Designing a minibinder for a Phenylobacterium response regulator

Target sequence: MVPLSRELVVLVIDDNVGMRSIMTAVLRALGFSEIRLADDAIEAQKIIPHVKPDLIITDLKMPILDGVTFVRNLRADESNPFSEVPIIVATGHTEEKHVKACIAAGVDQFLAKPITGRALAERITRALSPDRQFVRVGDYNGPHRPMGRNYPSADVE

Starting binder sequence: MELEFKEVDEKEFEKVKEEAKKEGLPIREIEVGGSTLLQVRDGDKLYIFALNSDDDPLERLVDELQ

The two are predicted to dock like this:
Amino acid sequence: MVPLSRELVVLVIDDNVGMRSIMTAVLRALGFSEIRLADDAIEAQKIIPHVKPDLIITDLKMPILDGVTFVRNLRADESNPFSEVPIIVATGHTEEKHVKACIAAGVDQFLAKPITGRALAERITRALSPDRQFVRVGDYNGPHRPMGRNYPSADVE
Amino acid sequence: MELEFKEVDEKEFEKVKEEAKKEGLPIREIEVGGSTLLQVRDGDKLYIFALNSDDDPLERLVDELQ
Repeated sequence: MVPLSRELVVLVIDDNVGMRSIMTAVLRALGFSEIRLADDAIEAQKIIPHVKPDLIITDLKMPILDGVTFVRNLRADESNPFSEVPIIVATGHTEEKHVKACIAAGVDQFLAKPITGRALAERITRALSPDRQFVRVGDYNGPHRPMGRNYPSADVE
Repeated sequence: MELEFKEVDEKEFEKVKEEAKKEGLPIREIEVGGSTLLQVRDGDKLYIFALNSDDDPLERLVDELQ
């Protein structure tokens, strides 16, 4: 097997054992060898400094601290060296209001469950693009959005 | 290391595989998560080619909102 990169660490946040197994299998097939797991956002927050993730893939609906709040808190903590790490939300809950909230919180990419190898490969490629730029403008902390759309956020592009 | 991704049809999939072999580039064909993928390594770049799949409503919604 030719690994994609042995240096990239992916943190997967999902309390479903089956989903973590599927995600791990797909990530390994794509060549990721450093895959770390957390059952929920509270555990994730505690281990991020030790795991040192290059990419986070998180569930949206989690007990105690949901995915939107987790992302917003991470993005807002400027003292955290991992506050700007690319984030993919994987979810079966696709209502427009939830997607808008995730975008405003600073999520990079979205995956629909059930996950396919194609979708995961595409989203990871976009999240890790060298063209990705992180910005902090007004209340927005997250990836810079391309010019040509006026998003409803208070931020300047 | 850089990643590049492209969806391709069956003709292009086979064409890319043949071209990569001719150039001596490392390739790997993978069946995973319901998808057929071709990885081609060219120096510090890893290209991922995926056979086309059906439309994804979440993907379309996100594209409209971004």

The target is a two-component system response regulator from Phenylobacterium, or possibly one domain of it. The strands of the 66-residue binder lie against the target helices bearing V26 and A121, while its second helix runs past target V99, F110 and R123. All structures and binding effects here are computed, and none has been measured.

Each mutant is made from, and compared with, the best design so far. Changed residues are always the binder's, and the residues they contact are the target's.

What does G33->Q + R41->V + D44->N do? Loop G33 and strand R41 hydrogen-bond to the backbones of target G117 and P3, respectively; loop D44 has no steady partner.

Result: It is predicted to strengthen binding and is carried forward. Q33 keeps the backbone bond and adds packing against target I22, V26 and T116, while V41 and N44 make no steady contact. Filling the space beside glycine plausibly helps, though that change is not tested alone.

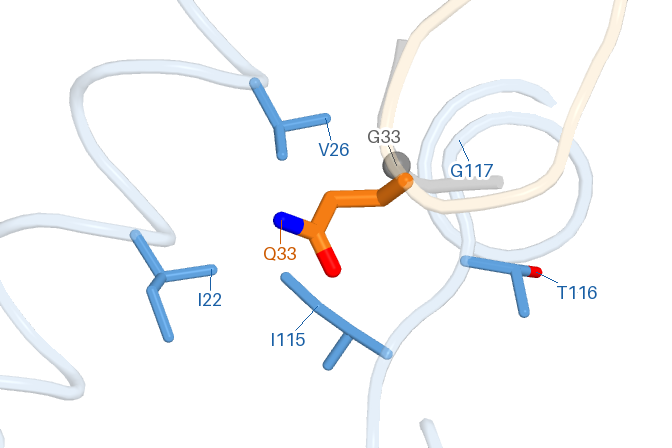
G33->Q, with the old residue gray, the new one orange, and target I22, V26, T116 and G117 blue. In every panel, a dashed line is a polar contact in that particular model; some don't hold up in repeat predictions, and the text doesn't count them.

How does L3->I + R28->P + Q66->D fare? On the strands, L3 touches target T125 and R28 bonds to A29's backbone; terminal Q66 meets R145 and R149.

Result: Binding is predicted to weaken greatly. I3 still touches T125 and D66 forms a salt bridge with R145, but P28 loses the hydrogen bond. Proline may also distort the strand.

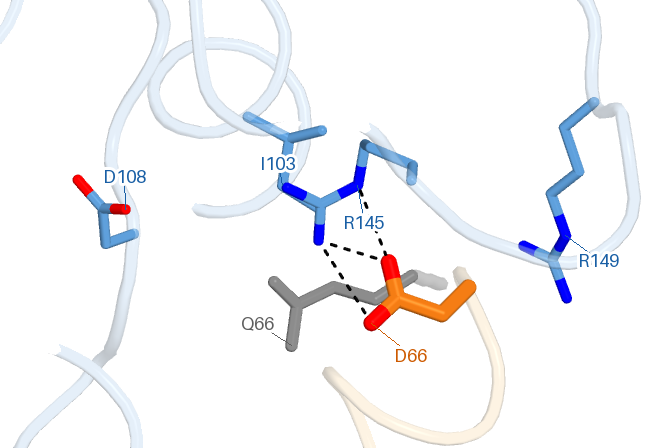
Q66->D beside target R145 and R149.

What about S53->W, replacing a loop serine that hydrogen-bonds to target R118?

Result: This is predicted to be very damaging. The model cannot place the binder reliably, so contacts offer no explanation; tryptophan may simply be too bulky here.

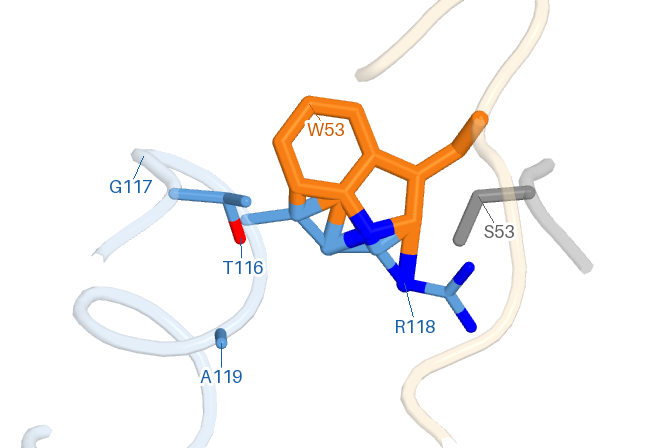
S53->W near target G117, R118 and A119.

What follows from L3->Q + R28->M + L65->N? L3 touches target T125, R28 bonds to A29, and helical L65 rests against E96, V99 and K100.

Result: The mutant is far less likely to bind, by the model. Q3 hydrogen-bonds to R6 and T125, M28 trades its bond for contact with P3, and N65 only grazes the target. Replacing both leucines with polar residues may cost hydrophobic burial.

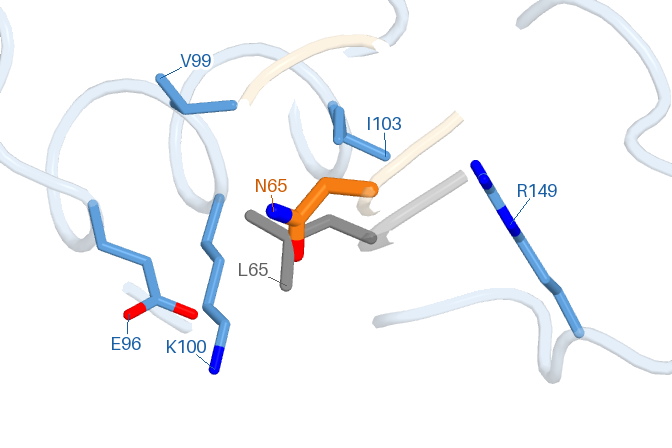
L65->N facing target E96, V99 and K100.

What happens with I48->W, at a strand position touching target A121?

Result: The change is expected to help, and it is kept. W48 reaches target L4, L30 and F32 as well as A121. Its large ring probably fills a hydrophobic hollow that isoleucine leaves partly empty.

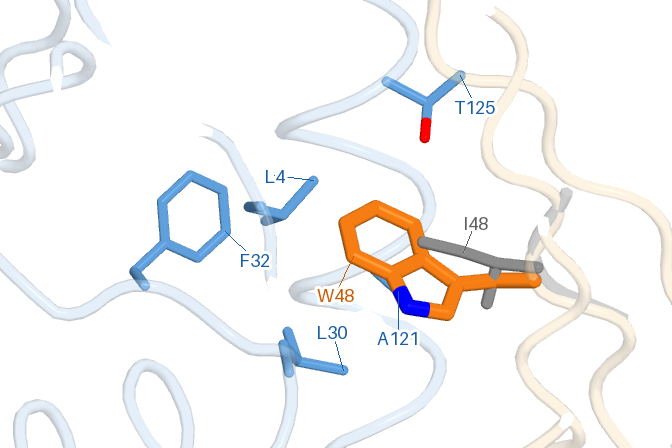
I48->W among target L4, L30, F32 and A121.

How does E2->F + L37->P + L58->K compare? On the strands, E2 brushes target P130 and L37 skims the surface around G117; helical L58 sits against T94, F110 and A112.

Result: It is predicted to impair binding severely. F2 has no steady partner, P37 remains peripheral, and K58 bonds to K113's backbone but leaves F110. Binder Q33 also loses its bond to G117, suggesting that proline disturbs the neighbouring loop.

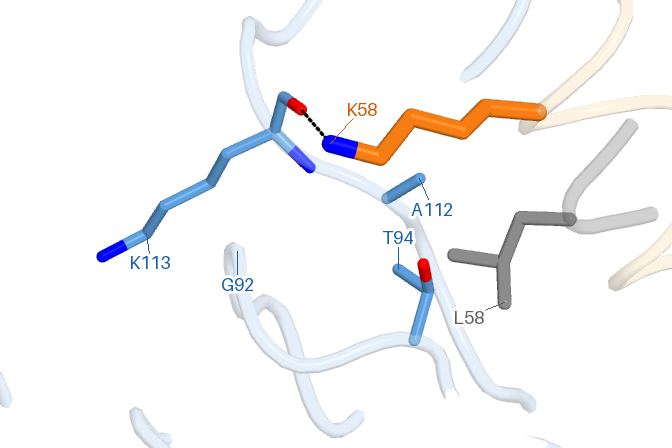
L58->K near target T94, A112 and K113, with the old binder overlaid on the new pose.

What is the effect of F5->Y + V41->R + Q66->D? Strand F5 covers target R118, A121, E122 and T125, V41 now touches V2, and Q66 grazes R145 and M147.

Result: The combination is expected to hurt. Y5 keeps the same partners, R41 makes only glancing contact, and D66 pairs with R145. These contacts reveal no clear cause.

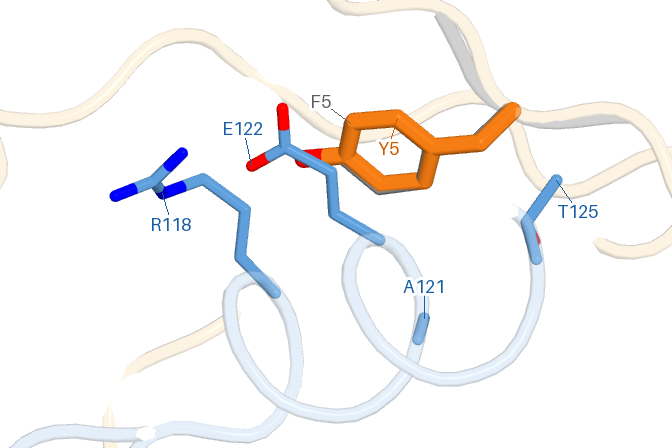
F5->Y against target R118, A121, E122 and T125.

How about L3->W, where leucine lies against target T125 and L128?

Result: Weaker binding is predicted. W3 reaches target F32 and I124 but leaves L128, while binder W48 loses F32 and binder I30 and Q39 lose their contacts with L30. The tryptophans seem to compete for one hollow.

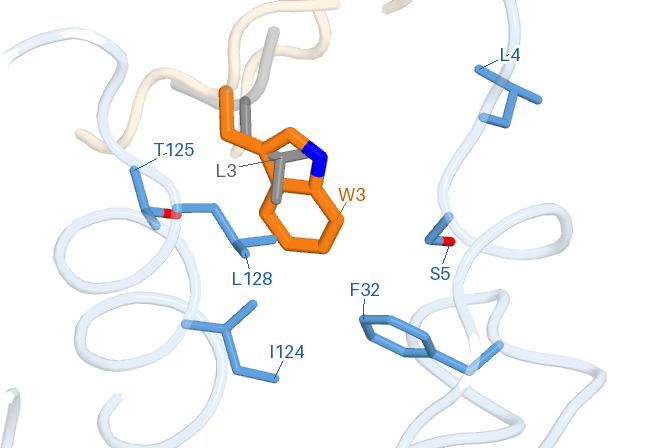
L3->W beside target F32, I124, T125 and L128.

What comes of L3->I + Q33->G + E59->Y? L3 touches target T125 and L128, Q33 covers I22, V26 and T116, and helical E59 forms salt bridges with R118 and R123.

Result: The set is predicted to be highly damaging. I3 loses L128, G33 retains only its backbone bond, and Y59 touches R123 and bonds to R126 in place of the salt bridges. Lost packing is a likely contributor.

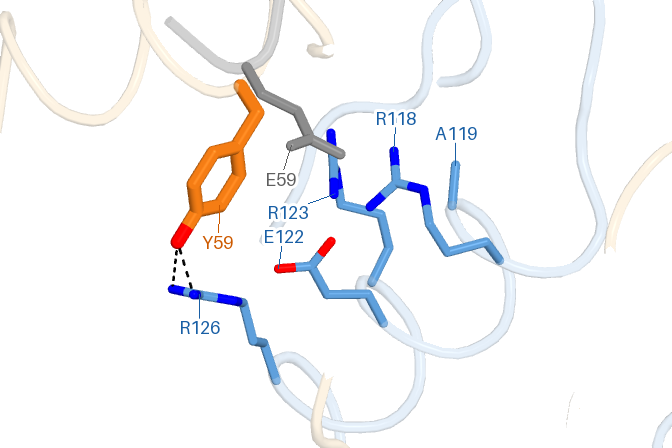
E59->Y near target R118, R123 and R126.

What does L37->D + D54->E + V62->F bring? L37 lightly touches target L30, G117, R118 and A121, loop D54 has no steady partner, and helical V62 meets F110.

Result: By the model, binding is less likely. F62 spreads over target V99, I103 and V107 through F110, while D37 and E54 offer little or no contact. The binder shifts, and its L3 and F5 lose T125. Either the ring's bulk or a charge beside nonpolar surface could be responsible.

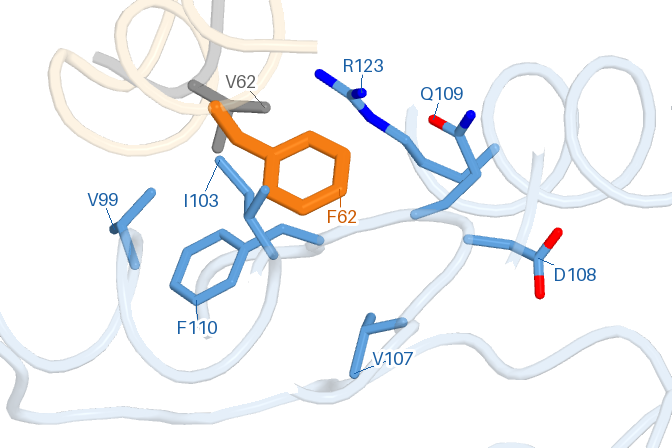
V62->F against target V99, I103 and F110.

How does S35->T + E64->M + Q66->F perform? Strand S35 hydrogen-bonds to the backbones of target G117 and R118, helical E64 lacks steady contact, and Q66 grazes R145 and M147.

Result: It is predicted to impair binding. T35 keeps the bonds, M64 brushes R149, and F66 settles against V99, I103 and F110. Binder L65 loses E96, but the contacts do not clearly explain the decline.

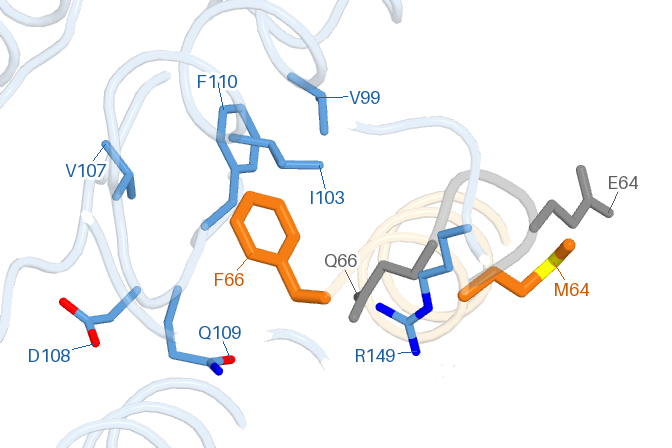
Q66->F + E64->M near target V99, I103, F110 and R149, with the old binder overlaid on the new pose.

What about Q66->E alone, at the terminus that skims target R145 and M147?

Result: It is predicted to be tolerated, with binding about unchanged, and is not kept. E66 forms a salt bridge with R145, perhaps too exposed to water to add much.

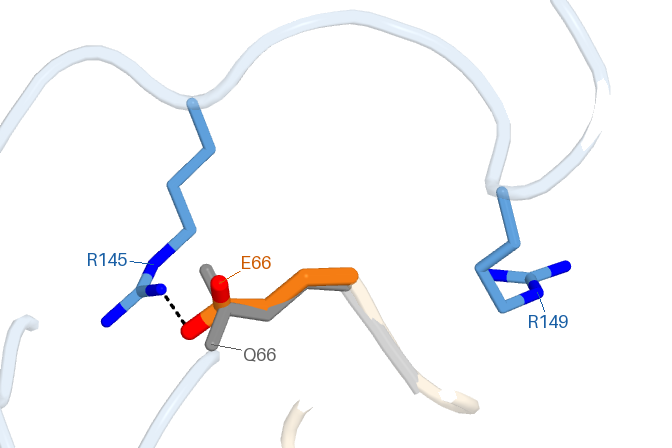
Q66->E beside target R145 and R149.

What happens with L61->F + L65->R + Q66->I? Helical L61 brushes target T94 and V99, L65 rests on E96, V99 and K100, and Q66 grazes R145 and M147.

Result: Predicted binding hardly moves, and the best design so far stands. F61 and R65 make no steady contact, while I66 touches R149. This end of the helix apparently contributes little, unless the changes offset one another.

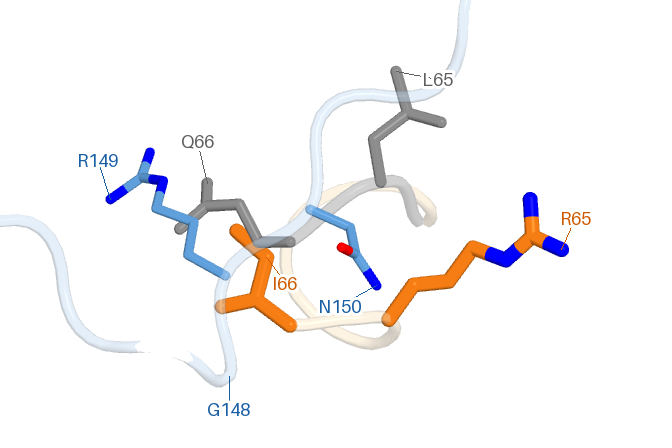
Q66->I + L65->R near target G148, R149 and N150, with the old binder overlaid on the new pose.

How does R28->T + Q39->W + W48->V fare? Strand residues R28 and Q39 bond to the backbones of target A29 and L30, respectively; W48 contacts L4, L30, F32 and A121.

Result: This is expected to hurt badly. Both hydrogen bonds disappear and V48 scarcely reaches A121. W39 touches L4 and L30, but seemingly cannot make up for those losses.

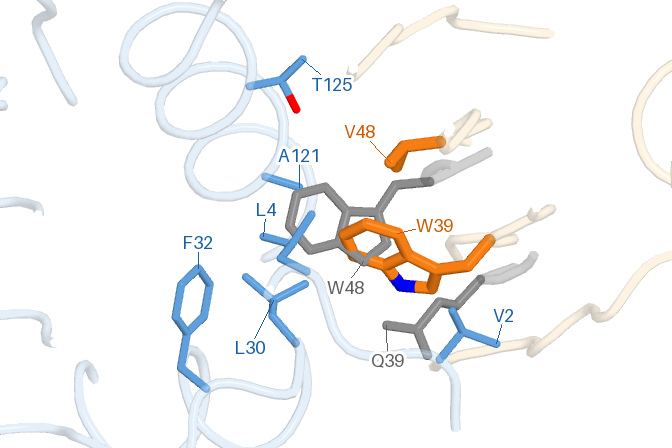
W48->V + Q39->W among target L4, L30, F32 and A121.

What is the effect of E2->M + F5->M + L58->A? E2 brushes target P130, F5 covers R118, A121, E122 and T125, and L58 meets T94, F110 and A112.

Result: The set is predicted to be roughly neutral and is not carried forward. M2 rests on P130, M5 keeps all but A121, and A58 nearly loses contact. Binder E59 gains a bond to A112's backbone, which may compensate.

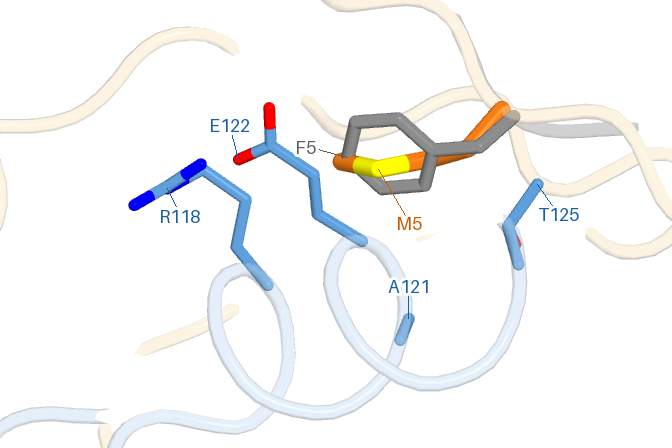
F5->M against target R118, E122 and T125.

What follows from L3->R + V32->L + E59->I? L3 touches target T125 and L128, strand V32 meets V26 and A29, and E59 pairs with R118 and R123.

Result: Much weaker binding is predicted. R3 loses T125 and I59 cannot form salt bridges. L32 adds L30 and G117, yet binder Q39 and Q33 lose their bonds to those same residues, which suggests crowding.

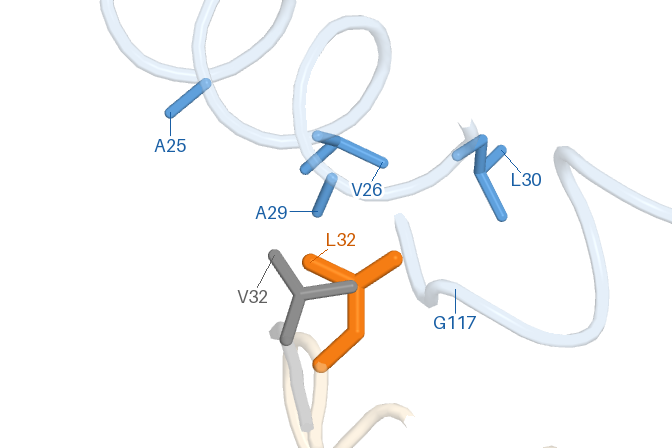
V32->L beside target V26, A29, L30 and G117.

What does Q33->G + W48->I + L65->I do? Q33 covers target I22, V26 and T116, W48 contacts L4, L30, F32 and A121, and L65 meets E96, V99 and K100.

Result: The model finds this mutant far less likely to bind. I65 keeps its partners, whereas G33 loses the side-chain packing and I48 loses L4 and F32. These reversions are the probable cause.

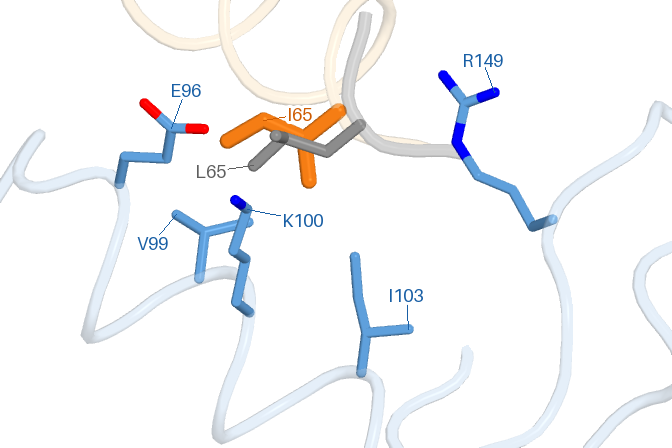
L65->I facing target E96, V99 and K100.

How does E7->D + L46->I + E59->Q compare? Strand E7 pairs with target R118 and E59 with R118 and R123, both close to E122; strand L46 touches L4.

Result: It is predicted to be advantageous and is kept. D7 retains the salt bridge, I46 still touches L4, and Q59 hydrogen-bonds to R123 and leans on R126. Less repulsion from target E122 is a plausible reason, though no change is isolated.

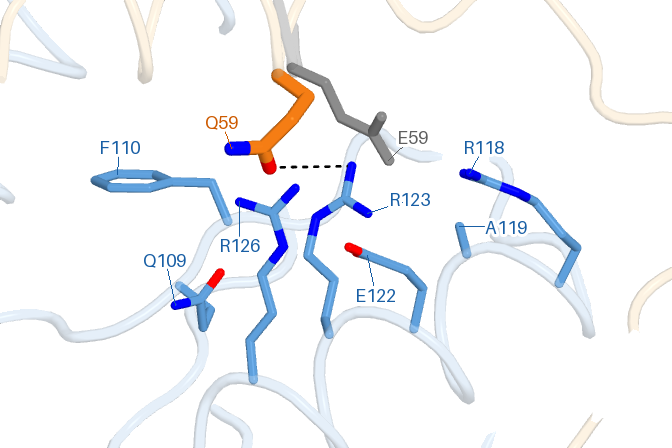
E59->Q near target R118, E122, R123 and R126.

What comes of S35->E + L58->I + Q59->T? S35 bonds to the backbones of target G117 and R118, L58 meets T94 and F110 through A112, and Q59 engages R123 and R126.

Result: The combination is predicted to weaken binding sharply. E35 loses the G117 bond, I58 trades L111 for V99, and T59 hardly reaches R123. Binder V32 and Q33 also lose packing, so the longer glutamate may displace their part of the chain.

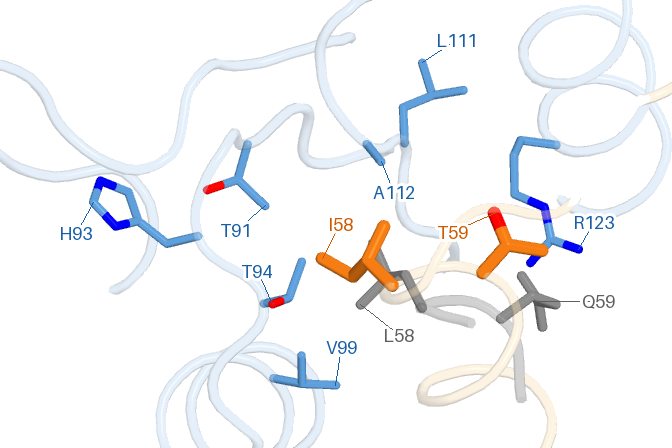
L58->I + Q59->T near target T94, V99, A112 and R123.

The best design overall carries G33->Q + R41->V + D44->N, I48->W and E7->D + L46->I + E59->Q, and is predicted to bind far better than the start.

Final sequence: MELEFKDVDEKEFEKVKEEAKKEGLPIREIEVQGSTLLQVVDGNKIYWFALNSDDDPLQRLVDELQ

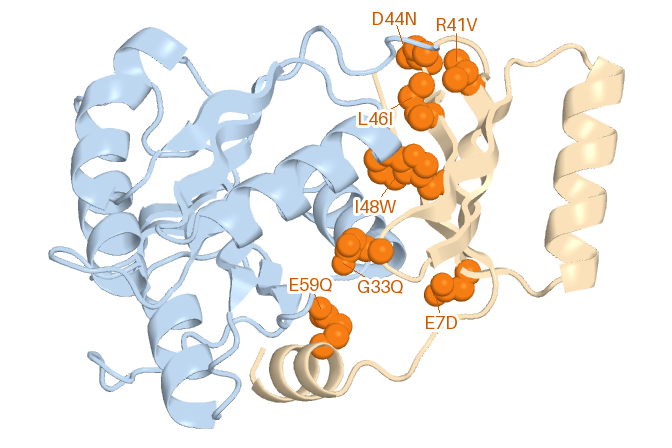
The final complex, with the target pale blue, the binder pale orange, and side chains that differ from the start as orange spheres.

The predictions favor a binder whose strands cover the target's hydrophobic surface. The clearest case is tryptophan at binder position 48, against target L30, F32 and A121, with leucine at position 3 leaving it room. Combined changes also support glutamine at 33, a compact valine at 32, and the bonds that binder R28, S35 and Q39 make to the target backbone. Where target R118 and R123 flank acidic E122, the model prefers a design with a short acid at binder position 7 and a neutral amide at 59.

The predictions disfavor tryptophan at binder positions 3 and 53 and, less certainly, strand prolines, a smaller side chain at 48, and acids at 35 or 37. Extra contacts at binder positions 62 and 66 bring no predicted gain in the mutants tried, so a new contact is best judged alongside whatever it displaces.